# Fitting a nanobody to a putative Se/S carrier protein

How do you grip a surface where oily side chains sit right beside charged and polar ones? Burying a hydrocarbon can pay well, but burying a polar group costs it its water unless a partner is waiting. That is the problem posed by this patch of helix, strand and loop on a putative Se/S carrier protein-like domain-containing protein from Bacilli. The structures and outcomes we discuss are a model's predictions, plausible but untested by experiment.

Here is the target: MKQFYLFVFTSTHAAMESERLLQAAQIQARLIPTPEKIIADCGLSLQFHIQALETVSQLLNQQQITTQGLYQGKQTGLHTTFEKVLVD

And here is our starting nanobody: QVQLQESGGGLVQPGGSLRLSCAASGSISSINLVGWYRQVPGKERELVATISSRRTTNFADSARGRFTISRGNAKNTVYLQMNNLKPEDTAVYYCWSLPRRRGFDITWGQGTQVTVSS

In silico complex, binder last:
Amino acid sequence: MKQFYLFVFTSTHAAMESERLLQAAQIQARLIPTPEKIIADCGLSLQFHIQALETVSQLLNQQQITTQGLYQGKQTGLHTTFEKVLVD
Amino acid sequence: QVQLQESGGGLVQPGGSLRLSCAASGSISSINLVGWYRQVPGKERELVATISSRRTTNFADSARGRFTISRGNAKNTVYLQMNNLKPEDTAVYYCWSLPRRRGFDITWGQGTQVTVSS
Repeated sequence: MKQFYLFVFTSTHAAMESERLLQAAQIQARLIPTPEKIIADCGLSLQFHIQALETVSQLLNQQQITTQGLYQGKQTGLHTTFEKVLVD
Repeated sequence: QVQLQESGGGLVQPGGSLRLSCAASGSISSINLVGWYRQVPGKERELVATISSRRTTNFADSARGRFTISRGNAKNTVYLQMNNLKPEDTAVYYCWSLPRRRGFDITWGQGTQVTVSS
């Protein structure tokens, strides 16, 4: 079972800026198409490993990047489930 | 501001149990996600478990099946029940919170030592 977090965004600019900032800080994170099961204004979401939760959250907070929400993803084989774990 | 206070650490033999508590005070209505991290000296902090305000939980692989996490009825206290403890669980355990509103005050507690030794 693979676990990860997913930040969703209100704009493409926020999503792209998030990836740029995290890559510059050498934090493993990537943009993926927002899963269809998730309702979000932006079609790009930031995926990262669960161990990076604090570091990613702190960096986005410090840089005042607007997010629409945080989801926990769990993948077993070809199935992935999502649960919303942070709202704002 | 939110303040976090850990308690419940101590010395325990392998196979034993401990229950850690994280008490939140201050602006607790802003708290959404609470987590437990641990740190072995010389290593980076490791996420152990999280619980949301809706009681959705997550566990690191090292904790799955042995630890449980819960919130008290008033939601201002989070508990980490650690069972079947092993020497590799020895670490300083920190409570950490992520507020409901972005842009503010990721908060850490001061830590509580857990030592598993024969």

Numbering runs sequentially along each chain, with no antibody scheme, and residues belong to the nanobody unless I assign them to the target. Each step alters the template, meaning the best design so far.

## Ser53Asn and Asn58Thr

First we assess the Ser53Asn, Asn58Thr variant, and its predicted binding is far stronger than the starting design's. Both positions lie in CDR2, and neither serine nor asparagine at 53 holds a steady contact. Asn58 hydrogen-bonds to target Tyr5 and rests against target Gln72. Thr58 hydrogen-bonds to both and also leans on target Ile50. Its hydroxyl and methyl plausibly suit this mixed patch, though the replacements are not tested separately. This becomes our template.

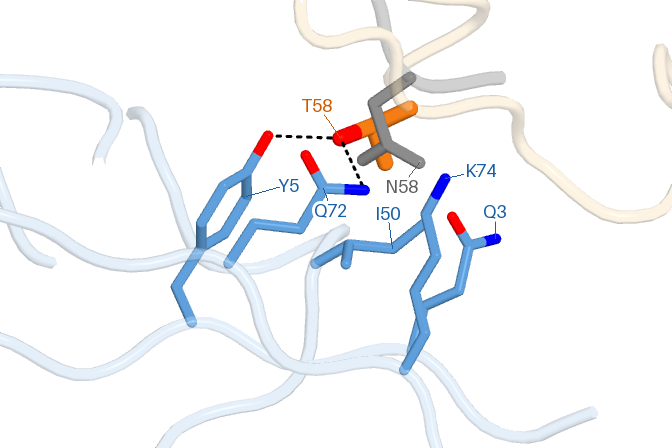
Asn58Thr among target Tyr5, Ile50 and Gln72, with the old side chain gray, the new one orange and the target blue. In every panel, a dashed line is a polar contact in that particular model; the text counts only contacts that most of the models share.

## Arg54His, Thr56His and Phe104Asn

Together, Arg54His, Thr56His and Phe104Asn are expected to be very detrimental to binding, so the template stays. In CDR2, Arg54 grazes target Lys84 and Thr56 lies against target Glu83. In CDR3, the Phe104 backbone hydrogen-bonds to target Asn61. The variant cannot be placed reliably, leaving no new contacts to read. Trading an aromatic ring for a small amide may sacrifice hydrophobic burial, but the histidines could also be responsible.

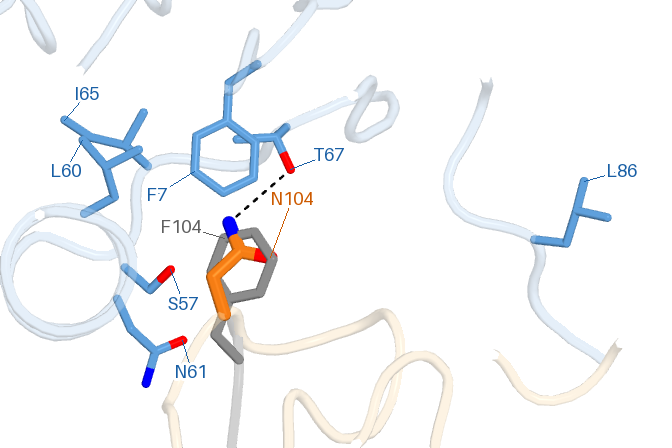
Phe104Asn with target Phe7, Leu60, Asn61 and Leu86.

## Ser52Val, Phe59Ile and Gly103Arg

With Ser52Val, Phe59Ile and Gly103Arg, the nanobody is predicted to bind much less avidly, and we keep the template. In CDR2, position 52 still meets target Val85, and the backbone at 59 still bonds to target Gln3. In CDR3, Arg103 brushes target Asn61, as glycine does, and also target Gln64. Framework Arg45 even gains a salt bridge to target Glu54. These contacts do not explain the loss.

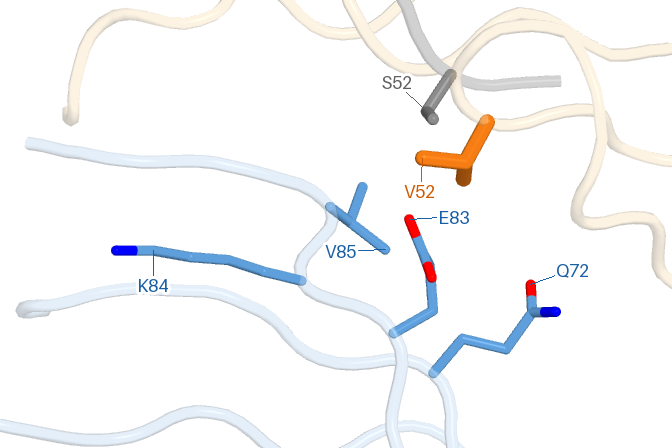
Ser52Val with target Gln72, Glu83, Lys84 and Val85.

## Ser52Val and Phe59Ile

The Ser52Val, Phe59Ile variant's computed affinity sinks below the template's, so it is set aside. Contacts with target Val85 and Gln3 again persist, and Leu33 picks up target Leu53. The drop is milder than with Gly103Arg included, suggesting that arginine adds a cost in that combination. The remaining loss has no visible cause among the contacts.

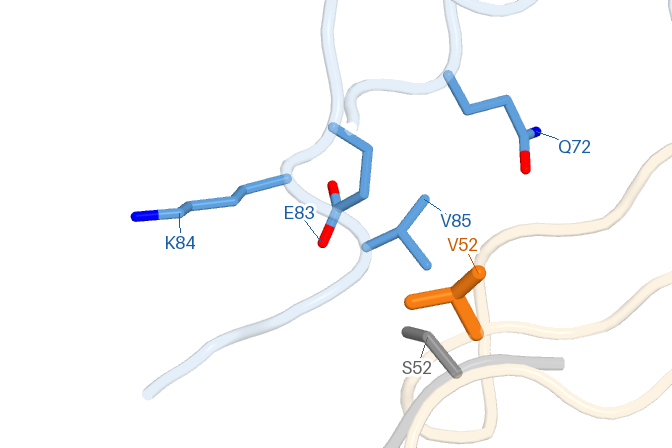
Ser52Val shown against target Val85 and neighboring Glu83 and Lys84.

## Thr56Leu, Arg100Ser and Phe104Tyr

Basically, Thr56Leu, Arg100Ser and Phe104Tyr push predicted binding sharply downward, and the template stands. Leu56 adds target Val85 to threonine's contact with target Glu83. In CDR3, however, Ser100 gives up arginine's light touch on target Leu86, Val87 and Asp88. Tyr104 only skims target Asn61, without phenylalanine's backbone hydrogen bond. Perhaps the loosened CDR3 outweighs the added packing.

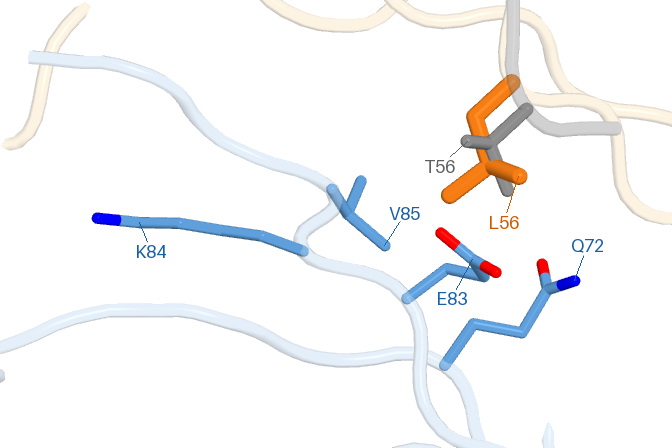
Thr56Leu with target Gln72, Glu83 and Val85.

## Ser52Val and Thr56Asp

Next comes the Ser52Val, Thr56Asp variant, whose modelled binding is far weaker than the template's, so it goes no further. Val52 now reaches target Glu83 as well as Val85. Asp56 keeps threonine's contact with that glutamate but brings a like charge close. Hydrogen bonds from Thr57 to target Gln72 and from Thr58 to target Tyr5 disappear, while others form. Repulsion or a displaced CDR2 could be responsible.

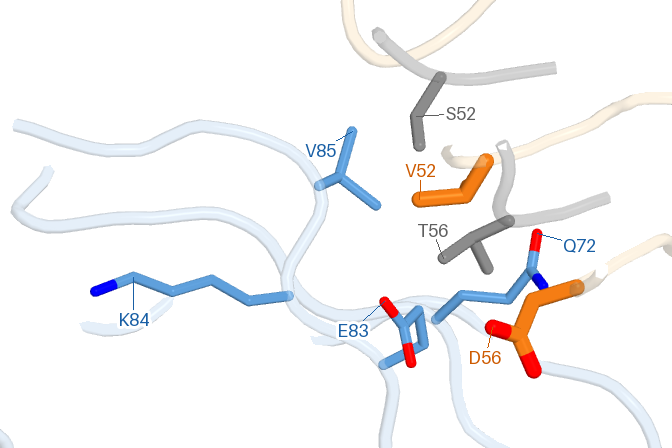
Thr56Asp and Ser52Val with target Gln72, Glu83 and Val85.

## Ser30Gly and Asp105Leu

Ser30Gly with Asp105Leu is expected to be neutral for binding, and the template is unchanged. Position 30, in CDR1, has no lasting contact in either form. In CDR3, Asp105 just reaches target Asn61, while leucine settles on nothing. Side chains this peripheral presumably have little to lose.

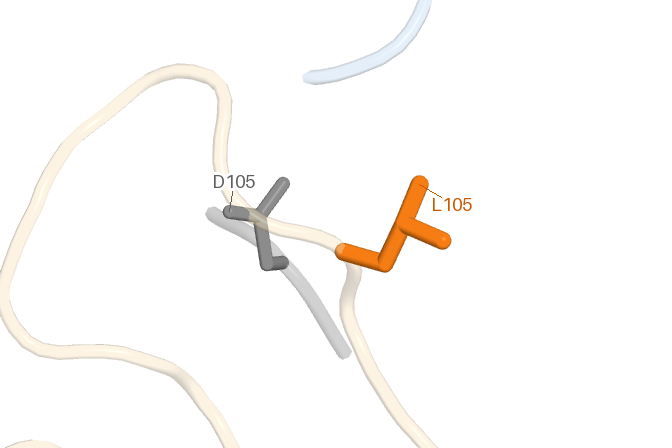
Asp105Leu, with no target residue near enough to draw.

## Thr56Asp, Phe59Tyr and Pro99Ala

With Thr56Asp, Phe59Tyr and Pro99Ala, the nanobody is predicted to bind more avidly, and we adopt this as the template. Asp56 again sits near the like charge of target Glu83, and Thr58 loses its bond to target Tyr5. Tyr59 keeps the backbone bond to target Gln3, and Ala99, like proline, hardly meets target Leu86.

But look next door in CDR3: Arg100 now hydrogen-bonds to target Thr67 and lies against target Leu86. Removing proline's ring may let the loop settle, although no replacement here can be credited alone. Evidently, the aspartate can be tolerated.

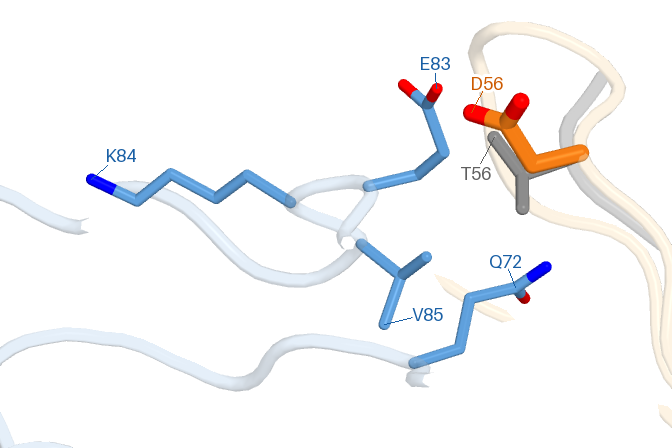
Thr56Asp with target Glu83, Lys84 and Val85.

## Ser52Val and Gly103Arg

The Ser52Val, Gly103Arg variant's modelled affinity falls far below the new template's, and we drop it. Arg103 adds only a glancing contact with target Gln64. Val52 spreads from target Val85 onto Glu83, while Thr57 and Thr58 both lose hydrogen bonds to target Gln72. A branched side chain where serine sits may shift CDR2 against the target's strands.

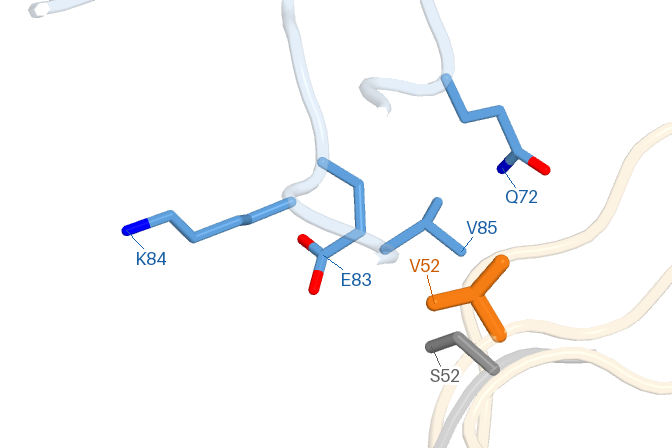
Ser52Val beside target Gln72, Glu83 and Val85.

## Gly103Arg and Asp105Leu

Basically, Gly103Arg and Asp105Leu leave predicted binding where it is, so the template remains. Where glycine skims target Asn61, Arg103 rests on target Gln64, and position 105 stays out of contact. Phe104 gains target Ser57, while Arg100 stops lying against target Asp88. Arginine can apparently be accommodated, which turns suspicion in the previous step toward valine.

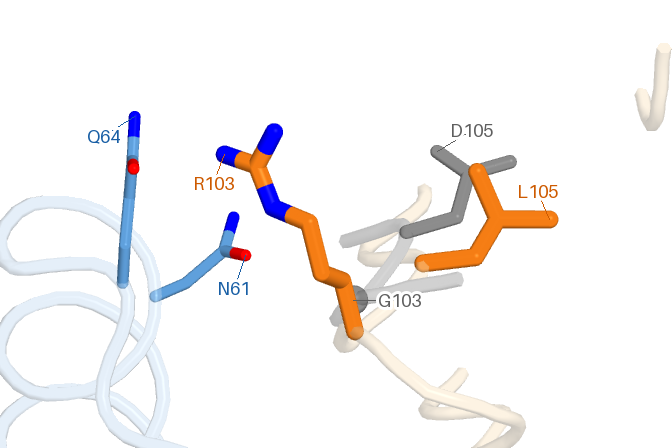
Gly103Arg and Asp105Leu with target Asn61 and Gln64.

## Ser52Val, Tyr59Ile and Gly103Arg

Now we assess Ser52Val, Tyr59Ile and Gly103Arg, and expected binding is much weaker than the template's, which we retain. Val52 keeps target Val85, Ile59 keeps the backbone bond to target Gln3, and Arg103 again finds target Gln64. Yet Thr58 loses its hydrogen bond to target Gln72, and Arg100 its bond to the target's Thr67 side chain. The damage may be indirect, through a shifted fit.

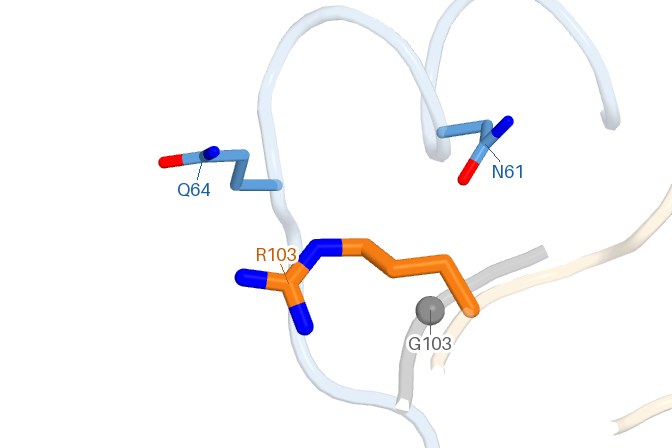
Gly103Arg near target Asn61 and Gln64.

## Arg54Glu, Tyr59Ile and Ile106Gly

Arg54Glu, Tyr59Ile and Ile106Gly are predicted to be neutral for binding overall, and are not carried forward. Glu54 abandons arginine's faint contact with target Lys84. Ile59 preserves the bond to target Gln3, which needs only backbone. In CDR3, Gly106 gives up isoleucine's packing on target Ser57 and Gln58. Arg100 also lets go of target Thr67 and Leu86, while Thr58 regains target Tyr5. Either the lost contacts are dispensable or something compensates.

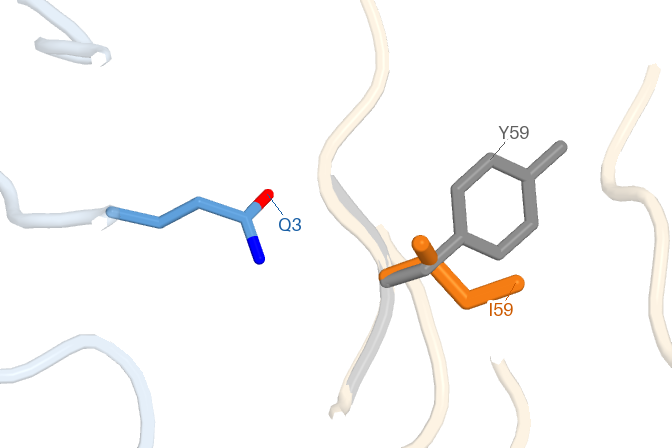
Tyr59Ile with target Gln3.

## Arg100Phe and Phe104Pro

With Arg100Phe and Phe104Pro, the nanobody is expected to bind far less avidly, so the template holds. Arg100 hydrogen-bonds to target Thr67, stretches along target Leu86 and Val87, and forms a salt bridge with target Asp88. Phenylalanine there merely rests on target Thr67.

Phe104 nestles among target Phe7, Asn61, Thr67 and Leu86. Proline keeps the backbone bond to target Asn61, but packs only against target Phe7 and Ser57. Losing the charge pair and the aromatic bulk could each hurt.

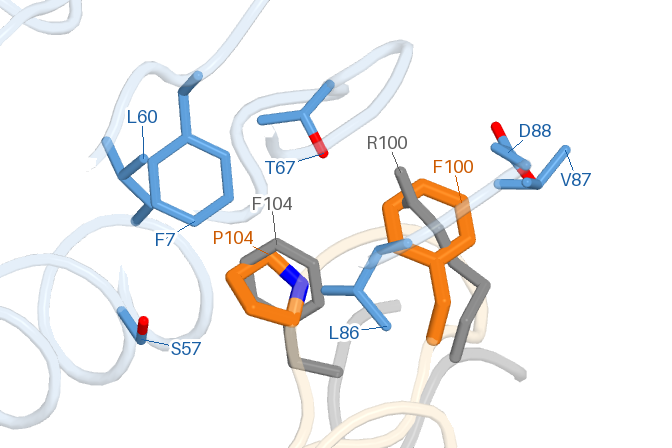
Phe104Pro and Arg100Phe with target Phe7, Thr67, Leu86 and Asp88.

## Asn32Asp and Leu33Ala

The Asn32Asp, Leu33Ala variant's computed affinity drops far below the template's, and it is discarded. In the template, these CDR1 residues lie against target Leu86 and Val85, respectively. No trustworthy arrangement emerges for the variant. We can infer that a new charge, a shortened side chain, or both suit this oily stretch poorly.

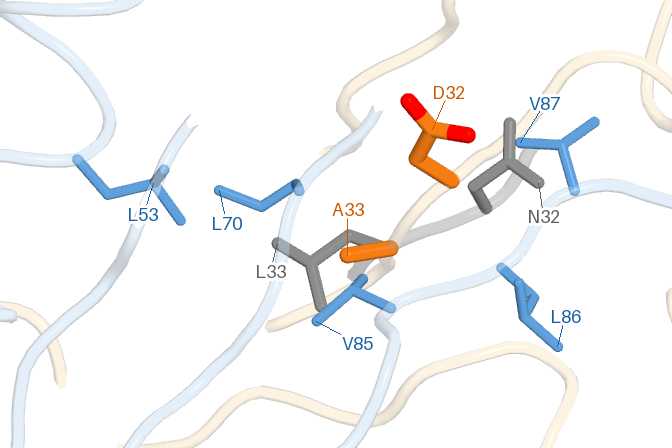
Asn32Asp and Leu33Ala with target Leu53, Val85, Leu86 and Val87.

## Ser52Ala and Leu98Lys

Basically, Ser52Ala and Leu98Lys drive predicted binding steeply down, and we stay with the template. There, Ser52 meets target Val85, and Leu98 in CDR3 meets target Leu86. The model cannot position the variant with confidence. Burying lysine's charge against a leucine would be costly, though the missing serine hydroxyl may matter too.

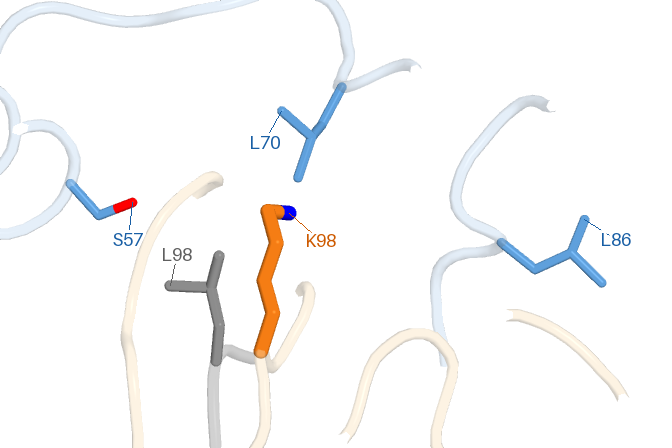
Leu98Lys with target Ser57, Leu70 and Leu86.

## Ser52Val, Tyr59Ile and Ile106Gly

Here we assess Ser52Val, Tyr59Ile and Ile106Gly, and computed binding is far weaker than the template's, so nothing is kept. Ile59 retains its backbone bond, and Gly106 only grazes target Gln58. Val52 touches target Gln72 and Glu83 besides Val85, while Thr57 and Thr58 lose their bonds to that glutamine and Leu98 leaves target Leu86. The replacements at 59 and 106 are tolerated alongside Arg54Glu, so valine is the likeliest culprit. More contact need not mean a better fit.

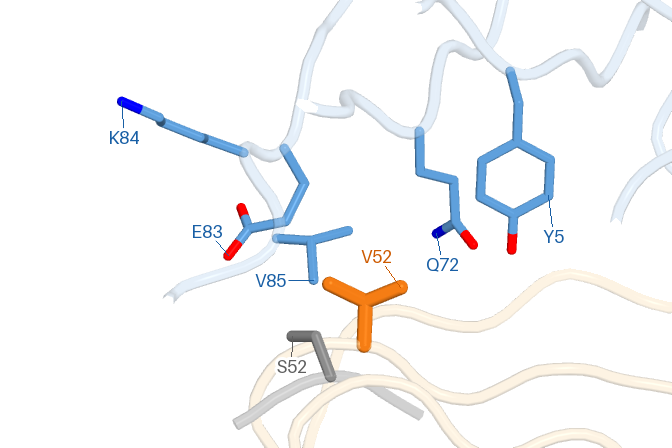
Ser52Val among target Tyr5, Gln72, Glu83 and Val85.

## Thr57Lys, Leu98Ala and Phe104Tyr

Thr57Lys, Leu98Ala and Phe104Tyr are expected to harm binding severely, and the template stays. In the template, the Thr57 backbone in CDR2 bonds to target Gln72 and Lys74, while Leu98 and Phe104 share target Leu86. The variant has no dependable placement. Alanine may leave a gap, and tyrosine may force a hydroxyl into oily surroundings, but we cannot apportion the blame.

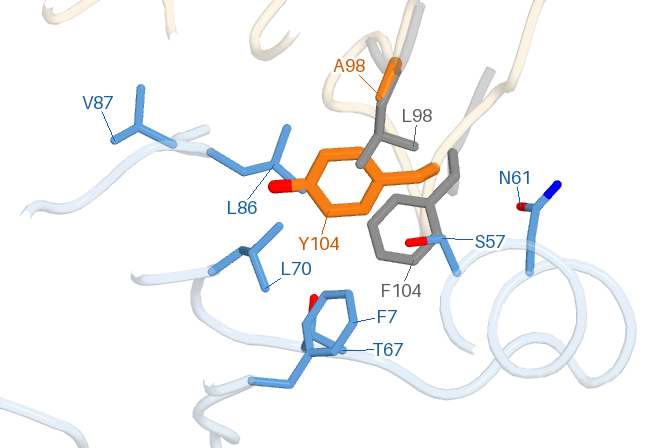
Phe104Tyr and Leu98Ala, laid onto the earlier design's pose, with target Phe7, Asn61, Leu70 and Leu86.

## What this target wants

The best design carries Ser53Asn, Thr56Asp, Asn58Thr, Phe59Tyr and Pro99Ala. It is predicted to bind far better than the start, through a confidently modelled interface.

Its sequence is: QVQLQESGGGLVQPGGSLRLSCAASGSISSINLVGWYRQVPGKERELVATISNRRDTTYADSARGRFTISRGNAKNTVYLQMNNLKPEDTAVYYCWSLARRRGFDITWGQGTQVTVSS

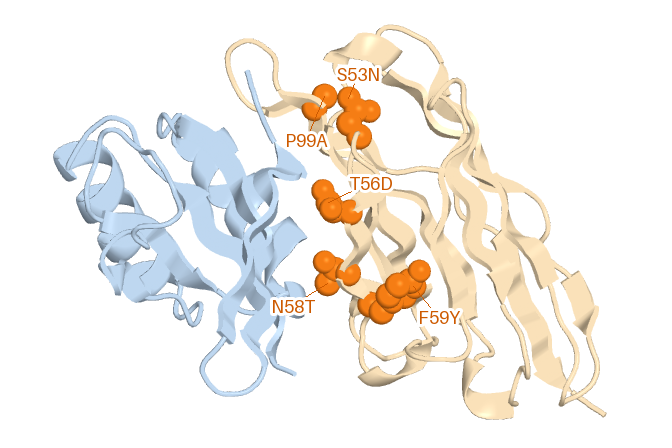
The final complex, with the target pale blue, the nanobody pale orange and side chains that differ from the start as orange spheres.

The predictions favor covering the target's hydrophobic residues with Leu33 on target Val85, and with Leu98, Phe104 and an uncharged Asn32 around target Leu86. Arginine suits position 100, within reach of target Asp88. Tyr37, Trp96 and Trp108 meet the target's helix at Glu54, and Leu47 meets it at Ile50, though none of these is varied.

In CDR2, they favor a small, polar serine at 52, threonine at 58, and intact backbone bonds from 57 and 59 to the target's strands. Positions 30, 54, 59, 103, 105 and 106 appear more forgiving, at least in some combinations.

Since replacements always come in groups, the warnings are inferences. The predictions argue most consistently against valine at 52. They also discourage shrinking or charging the side chains that cover target Val85 and Leu86, and giving up Arg100 or Phe104.